The target is the Co2+/Mg2+ efflux protein ApaG from Flavobacteriia.

Target sequence: MTRKTINNIKISVKTNFRDDVSDVNHGSYLYNYRIVIQNLGINEIQLLRRYWKIEHLNHGASIVSGEGVVGEQPILQQNEVFAYMSGCQMIAPIGRMSGYYTFKDLVTGEVFPVEIPAFQLVYPAIMN

Starting nanobody, numbered sequentially along its chain: EVQLVESGGGLVQAGGSLRLSCVASGISLSTANMAWYRQPPGNERDWVATIQGGAIYYADSVKGRFTVSRDNAKNTLYLQMNSLEPEDTATYYCWDLFRMIWGQGTLVTVSS

Predicted complex (target, then binder):
Amino acid sequence: MTRKTINNIKISVKTNFRDDVSDVNHGSYLYNYRIVIQNLGINEIQLLRRYWKIEHLNHGASIVSGEGVVGEQPILQQNEVFAYMSGCQMIAPIGRMSGYYTFKDLVTGEVFPVEIPAFQLVYPAIMN
Amino acid sequence: EVQLVESGGGLVQAGGSLRLSCVASGISLSTANMAWYRQPPGNERDWVATIQGGAIYYADSVKGRFTVSRDNAKNTLYLQMNSLEPEDTATYYCWDLFRMIWGQGTLVTVSS
């Protein structure tokens, strides 16, 4: 549902609430998010690292960072697309994820960040 | 291939303690987002605790009694359960949030 293009890298995010594995009565709100990354630039790039800020309304924030995504450091040629799905737990009915990926331009050797478009995670029942 | 294997369950008297282990293969737990769930007999699976990034969250019913930790050298997640009550009787599972996979479970029985 959310898209952004920075440094000729297009990032799209769609989220879904997971009612089947959530435990809202005990404060566990689980979501999947699907990320689509497209290299609109000329040079081959590689996703090296991810950095996420996860904010829980009235319950603070935490950081998740590490190498790759879902165990991969995908290499993208011009116009190539990489998509993956992952999950996030919230401890509040409203939350927000934001962050960036770190890419390497495999032609120039330059390492650079690309912002991930921020998105909200809202428990459907409170939306009435 | 990623696998999660829980162990450490058993029979314990009320007021007692147990430490559950979740040994992972195929991933490094040092940066993984993991959760503990439990399923009481005949009931739905309930969330217990989550370690996500640098933060640890607990369900209200276990706060102050349960502690999550991990040992990076053994690639193992722990759930230390103290002051156990009969209501804690359940099969306990570890869960990998990013890969959305479950372990096989380990049974904890708390007798009064």

All structures and binding effects here are computed estimates, untested by experiment.

Problem 1. What is the expected affinity change for the nanobody's Y57→P variant?

Solution. A decrease. Proline removes an aromatic ring from CDR2 and restricts the backbone. Neither version has a reliable pose, so contacts cannot explain the drop. The starting design remains the baseline, the best so far, on which each round builds.

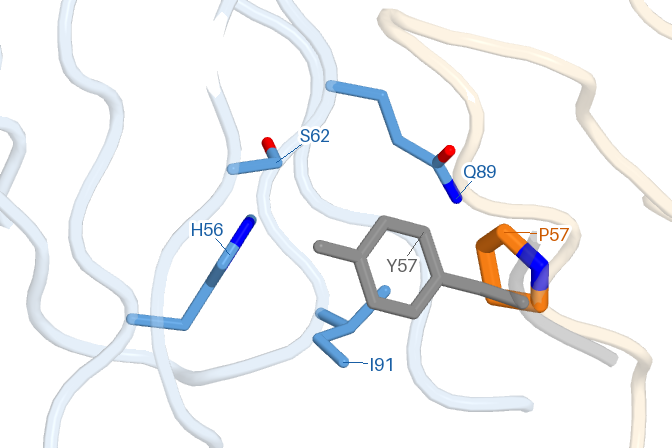
Y57→P near target H56, S62, Q89 and I91, with the old side chain gray, the new one orange and target residues blue. Each close-up shows one of several predicted models, with close polar atoms joined by dashes; the text counts only contacts that most of the models share.

Problem 2. After N33→W in CDR1, how well does this binder bind?

Solution. Probably less well than before. A small amide becomes a bulky ring, but the pose stays uncertain and the cause unclear. The baseline stands.

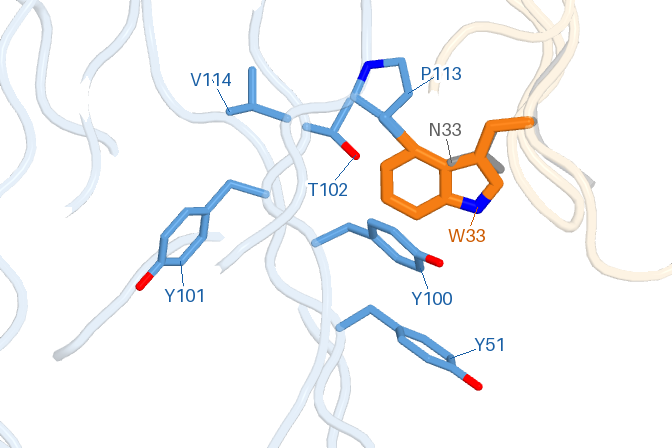
N33→W near target Y51, Y100 and P113, with the old binder laid onto the new pose.

Problem 3. If we introduce R99→N in CDR3, should we expect improvement?

Solution. No, expect a decline. The swap removes a positive charge, with no trustworthy pose to show whether that matters. R99 stays.

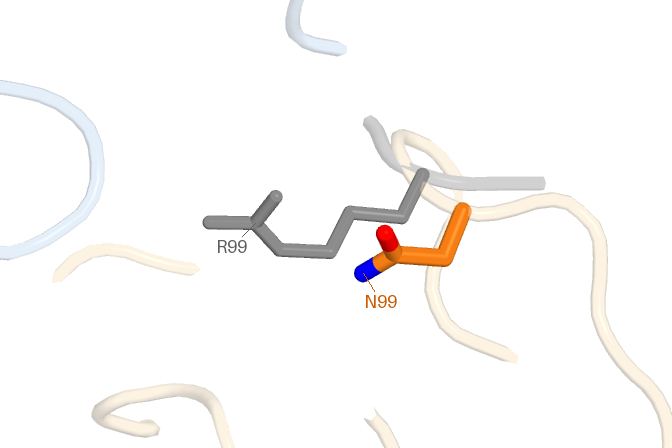
R99→N, with the old binder laid onto the new pose and no target residue close enough to draw.

Problem 4. What affinity change is predicted for Q52→M in CDR2?

Solution. A decrease. Methionine keeps roughly glutamine's length without its hydrogen-bonding amide. Neither version docks convincingly, and Q52 stays.

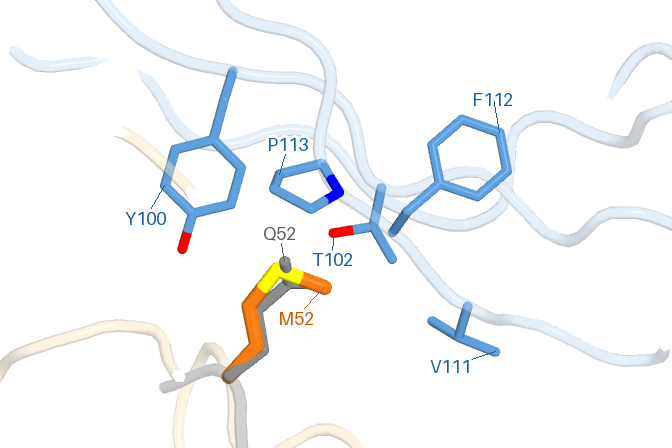
Q52→M near target Y100, T102 and F112, with the old binder laid onto the new pose.

Problem 5. How well does the binder bind after L29→I/Q52→F/F98→S?

Solution. Probably less well. All three CDRs change at once and the pose remains unresolved, so no single swap can be blamed. None is kept.

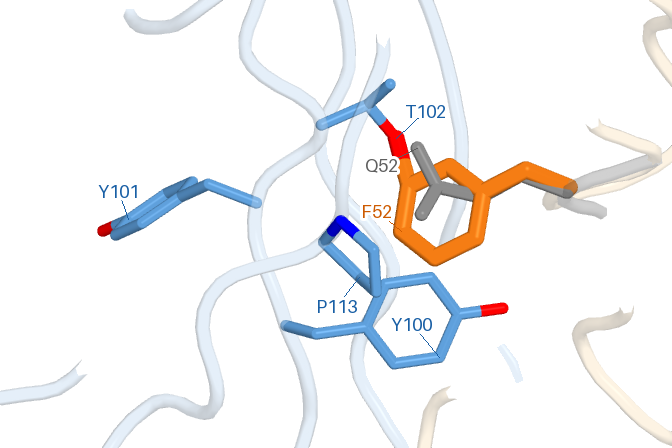
Q52→F near target Y100, Y101 and P113, with the old binder laid onto the new pose.

Problem 6. Should we expect M100→L in CDR3 to help?

Solution. Yes, improvement is expected. A credible pose appears, with binder L100 against N32 and M85 on the target's strands. Branched, less flexible leucine may fit this surface better than methionine, though there are no dependable earlier contacts to compare. This becomes the baseline.

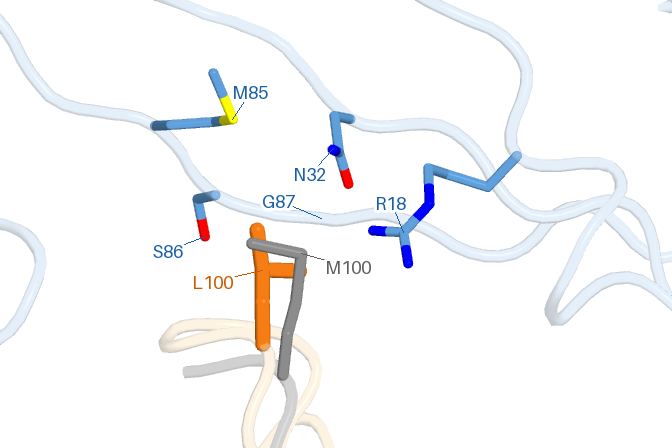
M100→L beside target N32, M85 and S86.

Problem 7. What is the expected affinity change for T31→I/L97→R/F98→G?

Solution. A large decrease. In the baseline, CDR1's T31 only grazes target R50 and S65. In CDR3, L97 rests against target L30, G87, C88 and Q89 and forms a backbone-to-backbone hydrogen bond with G87, while F98 packs against target R50 and V64.

The variant has no reliable pose. A charge in leucine's place or glycine's extra flexibility could be responsible, but the effects cannot be separated. The baseline stands.

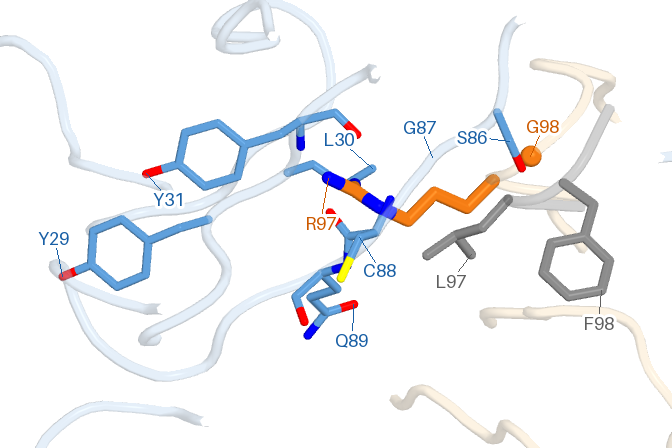
L97→R/F98→G near target L30, S86, G87 and Q89, with the variant laid onto the earlier pose.

Problem 8. After F98→N, how well does this binder bind?

Solution. Probably better than before. Asparagine gives up the ring's packing against target R50 and V64, keeps the backbone hydrogen bond to target S86, and adds a side-chain bond to that serine. Binder L97 and L100 lose touch with target C88 and N32, respectively. A small polar group seems to suit this spot better than the ring, and N98 joins the baseline.

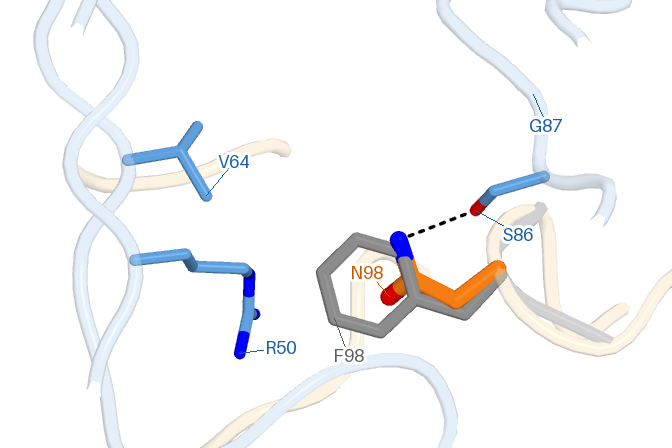
F98→N among target R50, V64, S86 and G87.

Problem 9. If we introduce Q52→H/A55→T/L100→F, should we expect improvement?

Solution. No, expect a steep decline. Baseline Q52 lies against target I54 and hydrogen-bonds to the backbone of target Q89. Binder A55 just brushes target S62, and L100 contacts target M85. Two new rings and a branched threonine leave no convincing pose, perhaps through crowding. All three swaps are dropped.

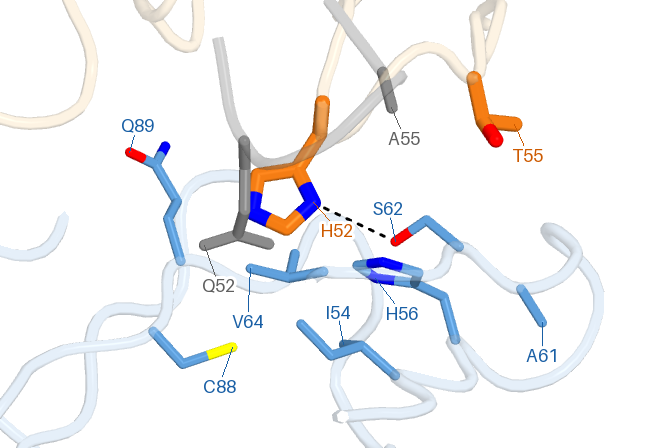
Q52→H/A55→T near target I54, S62 and Q89.

Problem 10. What affinity change is predicted for L29→S in CDR1?

Solution. A large increase. Neither residue holds a steady target contact, so the effect is probably indirect, perhaps through the loop's shape. Binder N33 now packs against target V64, and L100 against target S86. Meanwhile, hydrogen bonds from T31's backbone to target R50 and from N98's side chain to target S86 disappear, so that extra N98 bond seems dispensable. S29 is carried forward.

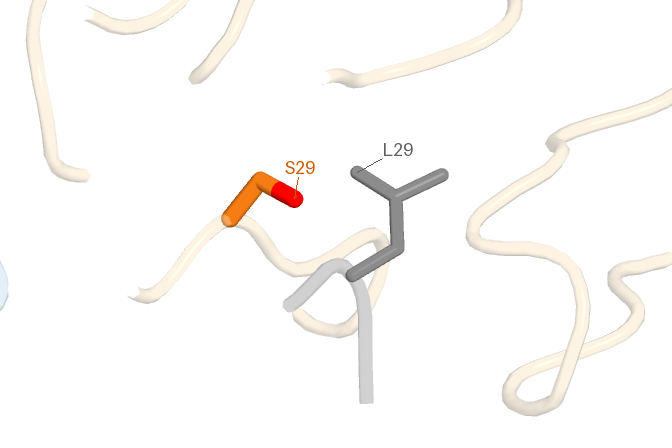
L29→S, with the old binder laid onto the new pose and no target residue near enough to show.

Problem 11. How well does the binder bind after S28→T/A32→R/R99→H?

Solution. Probably better. Binder H99 settles against target loop residue V70, where arginine only skimmed V70 and G71. A compact ring may suit that nonpolar patch. Binder T28 touches target G71 less than serine did, and position 32 has no lasting contact either way.

In CDR1, I27 now packs against target G71, S29 hydrogen-bonds to target R50, and S30 to the backbone of target E67. The three swaps share the credit and enter the baseline together.

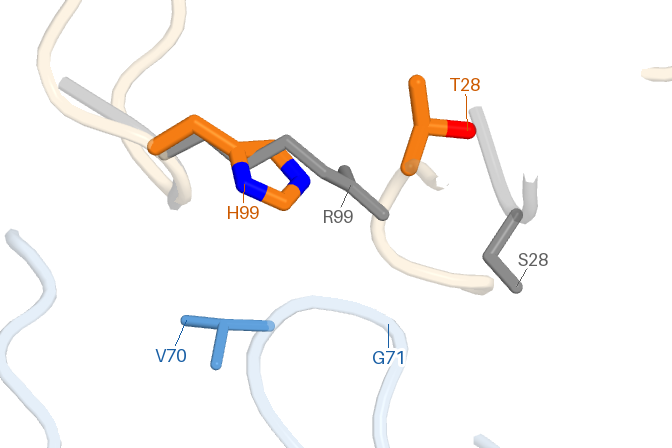
R99→H and S28→T beside target V70 and G71.

Problem 12. Should we expect Q52→Y/G53→S/N98→V to help?

Solution. No, expect a sharp decline. Tyrosine replaces the amide that bonds to target Q89, serine adds bulk where glycine just reaches target I63 and V64, and valine puts branching beside the backbone bond to target S86. Any of these might explain why the pose becomes uncertain. The baseline stands.

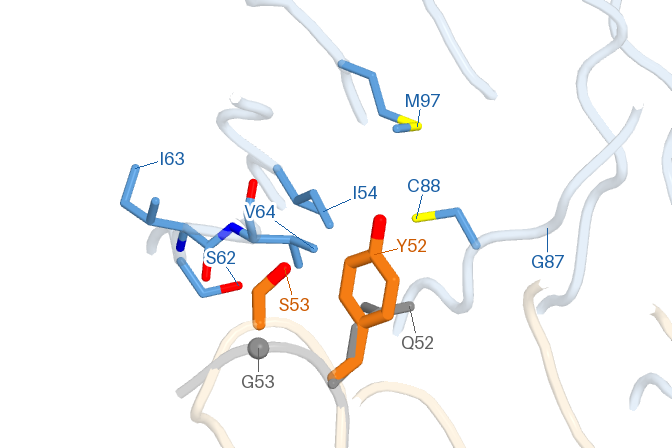
Q52→Y/G53→S near target I54, I63 and V64, with the variant laid onto the earlier pose.

Problem 13. What is the expected affinity change for Y57→L/L97→I/L100→S?

Solution. A large decrease. Baseline Y57 hydrogen-bonds to target H56 and packs against I91, and leucine cannot supply that bond. Isoleucine shifts the branching beside target G87, while serine shrinks the side chain covering target N32, M85 and S86. No dependable pose remains to apportion blame, and none is kept.

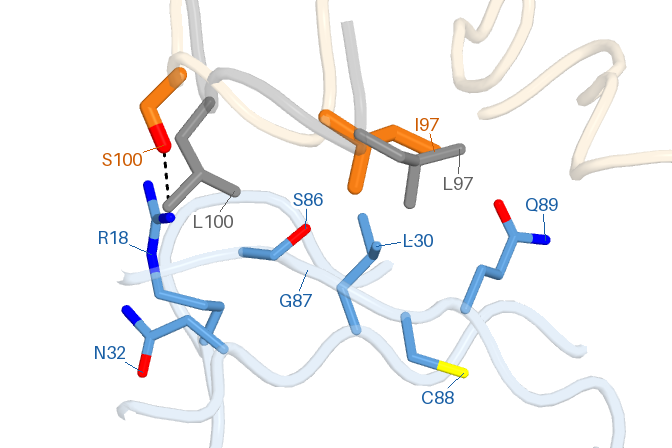
L97→I/L100→S near target N32, S86, G87 and Q89.

Problem 14. After L97→Y, how well does this binder bind?

Solution. Probably far less well. Leucine fits against target C88 and Q89 while its backbone pairs with G87. Tyrosine alone leaves the pose unresolved. Since variants carrying arginine or isoleucine also fare badly, leucine's particular shape may matter. L97 stays.

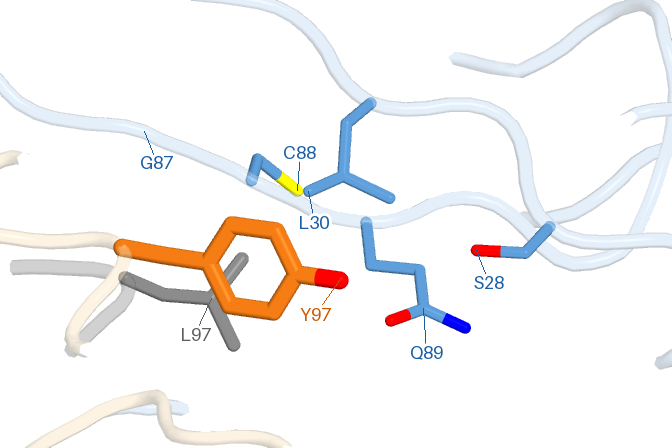
L97→Y near target G87, C88 and Q89, with the variant laid onto the earlier pose.

Problem 15. If we introduce Q52→L, should we expect improvement?

Solution. No, expect a large decline. Leucine could in principle pack against target I54, but its side chain cannot bond to the backbone of target Q89, and no reliable pose emerges. Every variant replacing Q52 fares worse, suggesting that glutamine's reach and amide both count. Q52 stays.

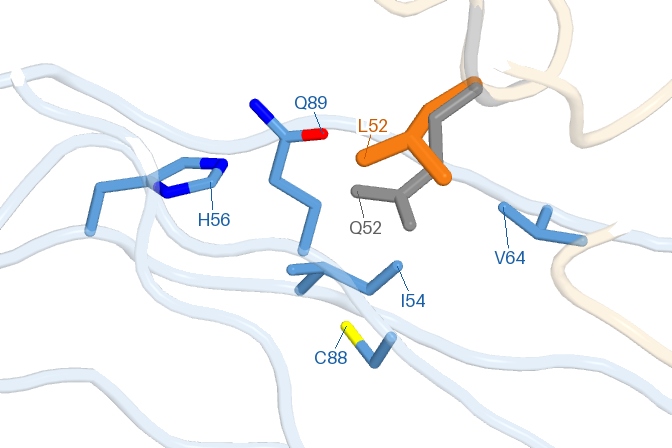
Q52→L near target I54 and Q89, with the variant laid onto the earlier pose.

Problem 16. What affinity change is predicted for T50→A in CDR2?

Solution. A decrease. Alanine still touches target Q89 but lacks the hydroxyl that hydrogen-bonds to it. Binder S29 also loses its bond to target R50, and S30 its hold on target E67, so threonine may help seat the wider interface. T50 stays.

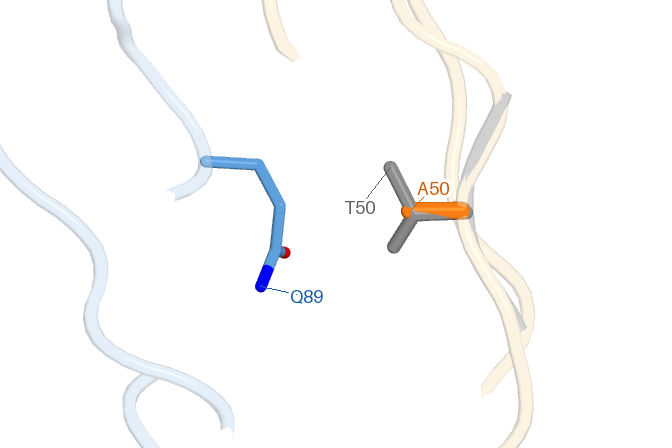
T50→A beside target Q89.

The best design is the baseline from round 11, carrying S28→T/L29→S/A32→R/F98→N/R99→H/M100→L. It has a confidently modeled interface and is predicted to bind far better than the start.

Final sequence: EVQLVESGGGLVQAGGSLRLSCVASGITSSTRNMAWYRQPPGNERDWVATIQGGAIYYADSVKGRFTVSRDNAKNTLYLQMNSLEPEDTATYYCWDLNHLIWGQGTLVTVSS

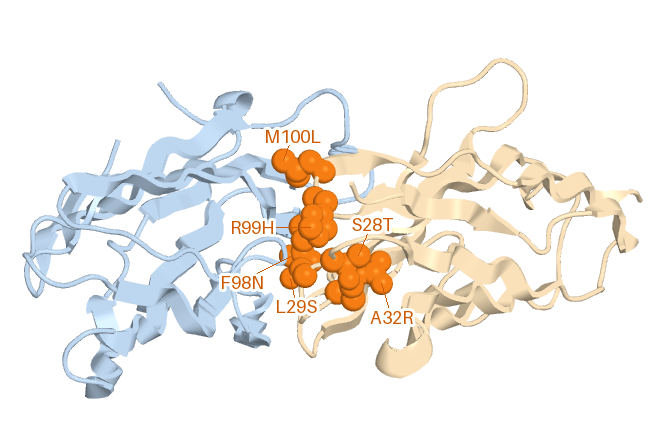
The final complex, with the target pale blue, the binder pale orange and side chains that differ from the start as orange spheres.

The predictions favor a binder that grips the target strand from M85 to Q89. CDR3 supplies leucines at 97 and 100 for packing, with backbone hydrogen bonds from 97 and 98, and asparagine is preferred to phenylalanine at 98. CDR2 needs polar partners for target Q89, namely T50 and Q52, while Y57 bridges target H56 and I91. CDR1 does better with serine than leucine at 29, and its S29, S30 and T31 hydrogen-bond to target R50, E67 and S65, respectively.

Binder H99 and I27 cover target V70 and G71. Framework residues Y37, W95 and W102 surround target V21, and W47 reaches target D23, H26, S28 and Q89, though no round tests these framework positions.

The models argue against tyrosine at 97, replacing Q52, or removing T50's hydroxyl. Arginine or isoleucine at 97 and phenylalanine or serine at 100 are also suspect, but appear only in combined swaps.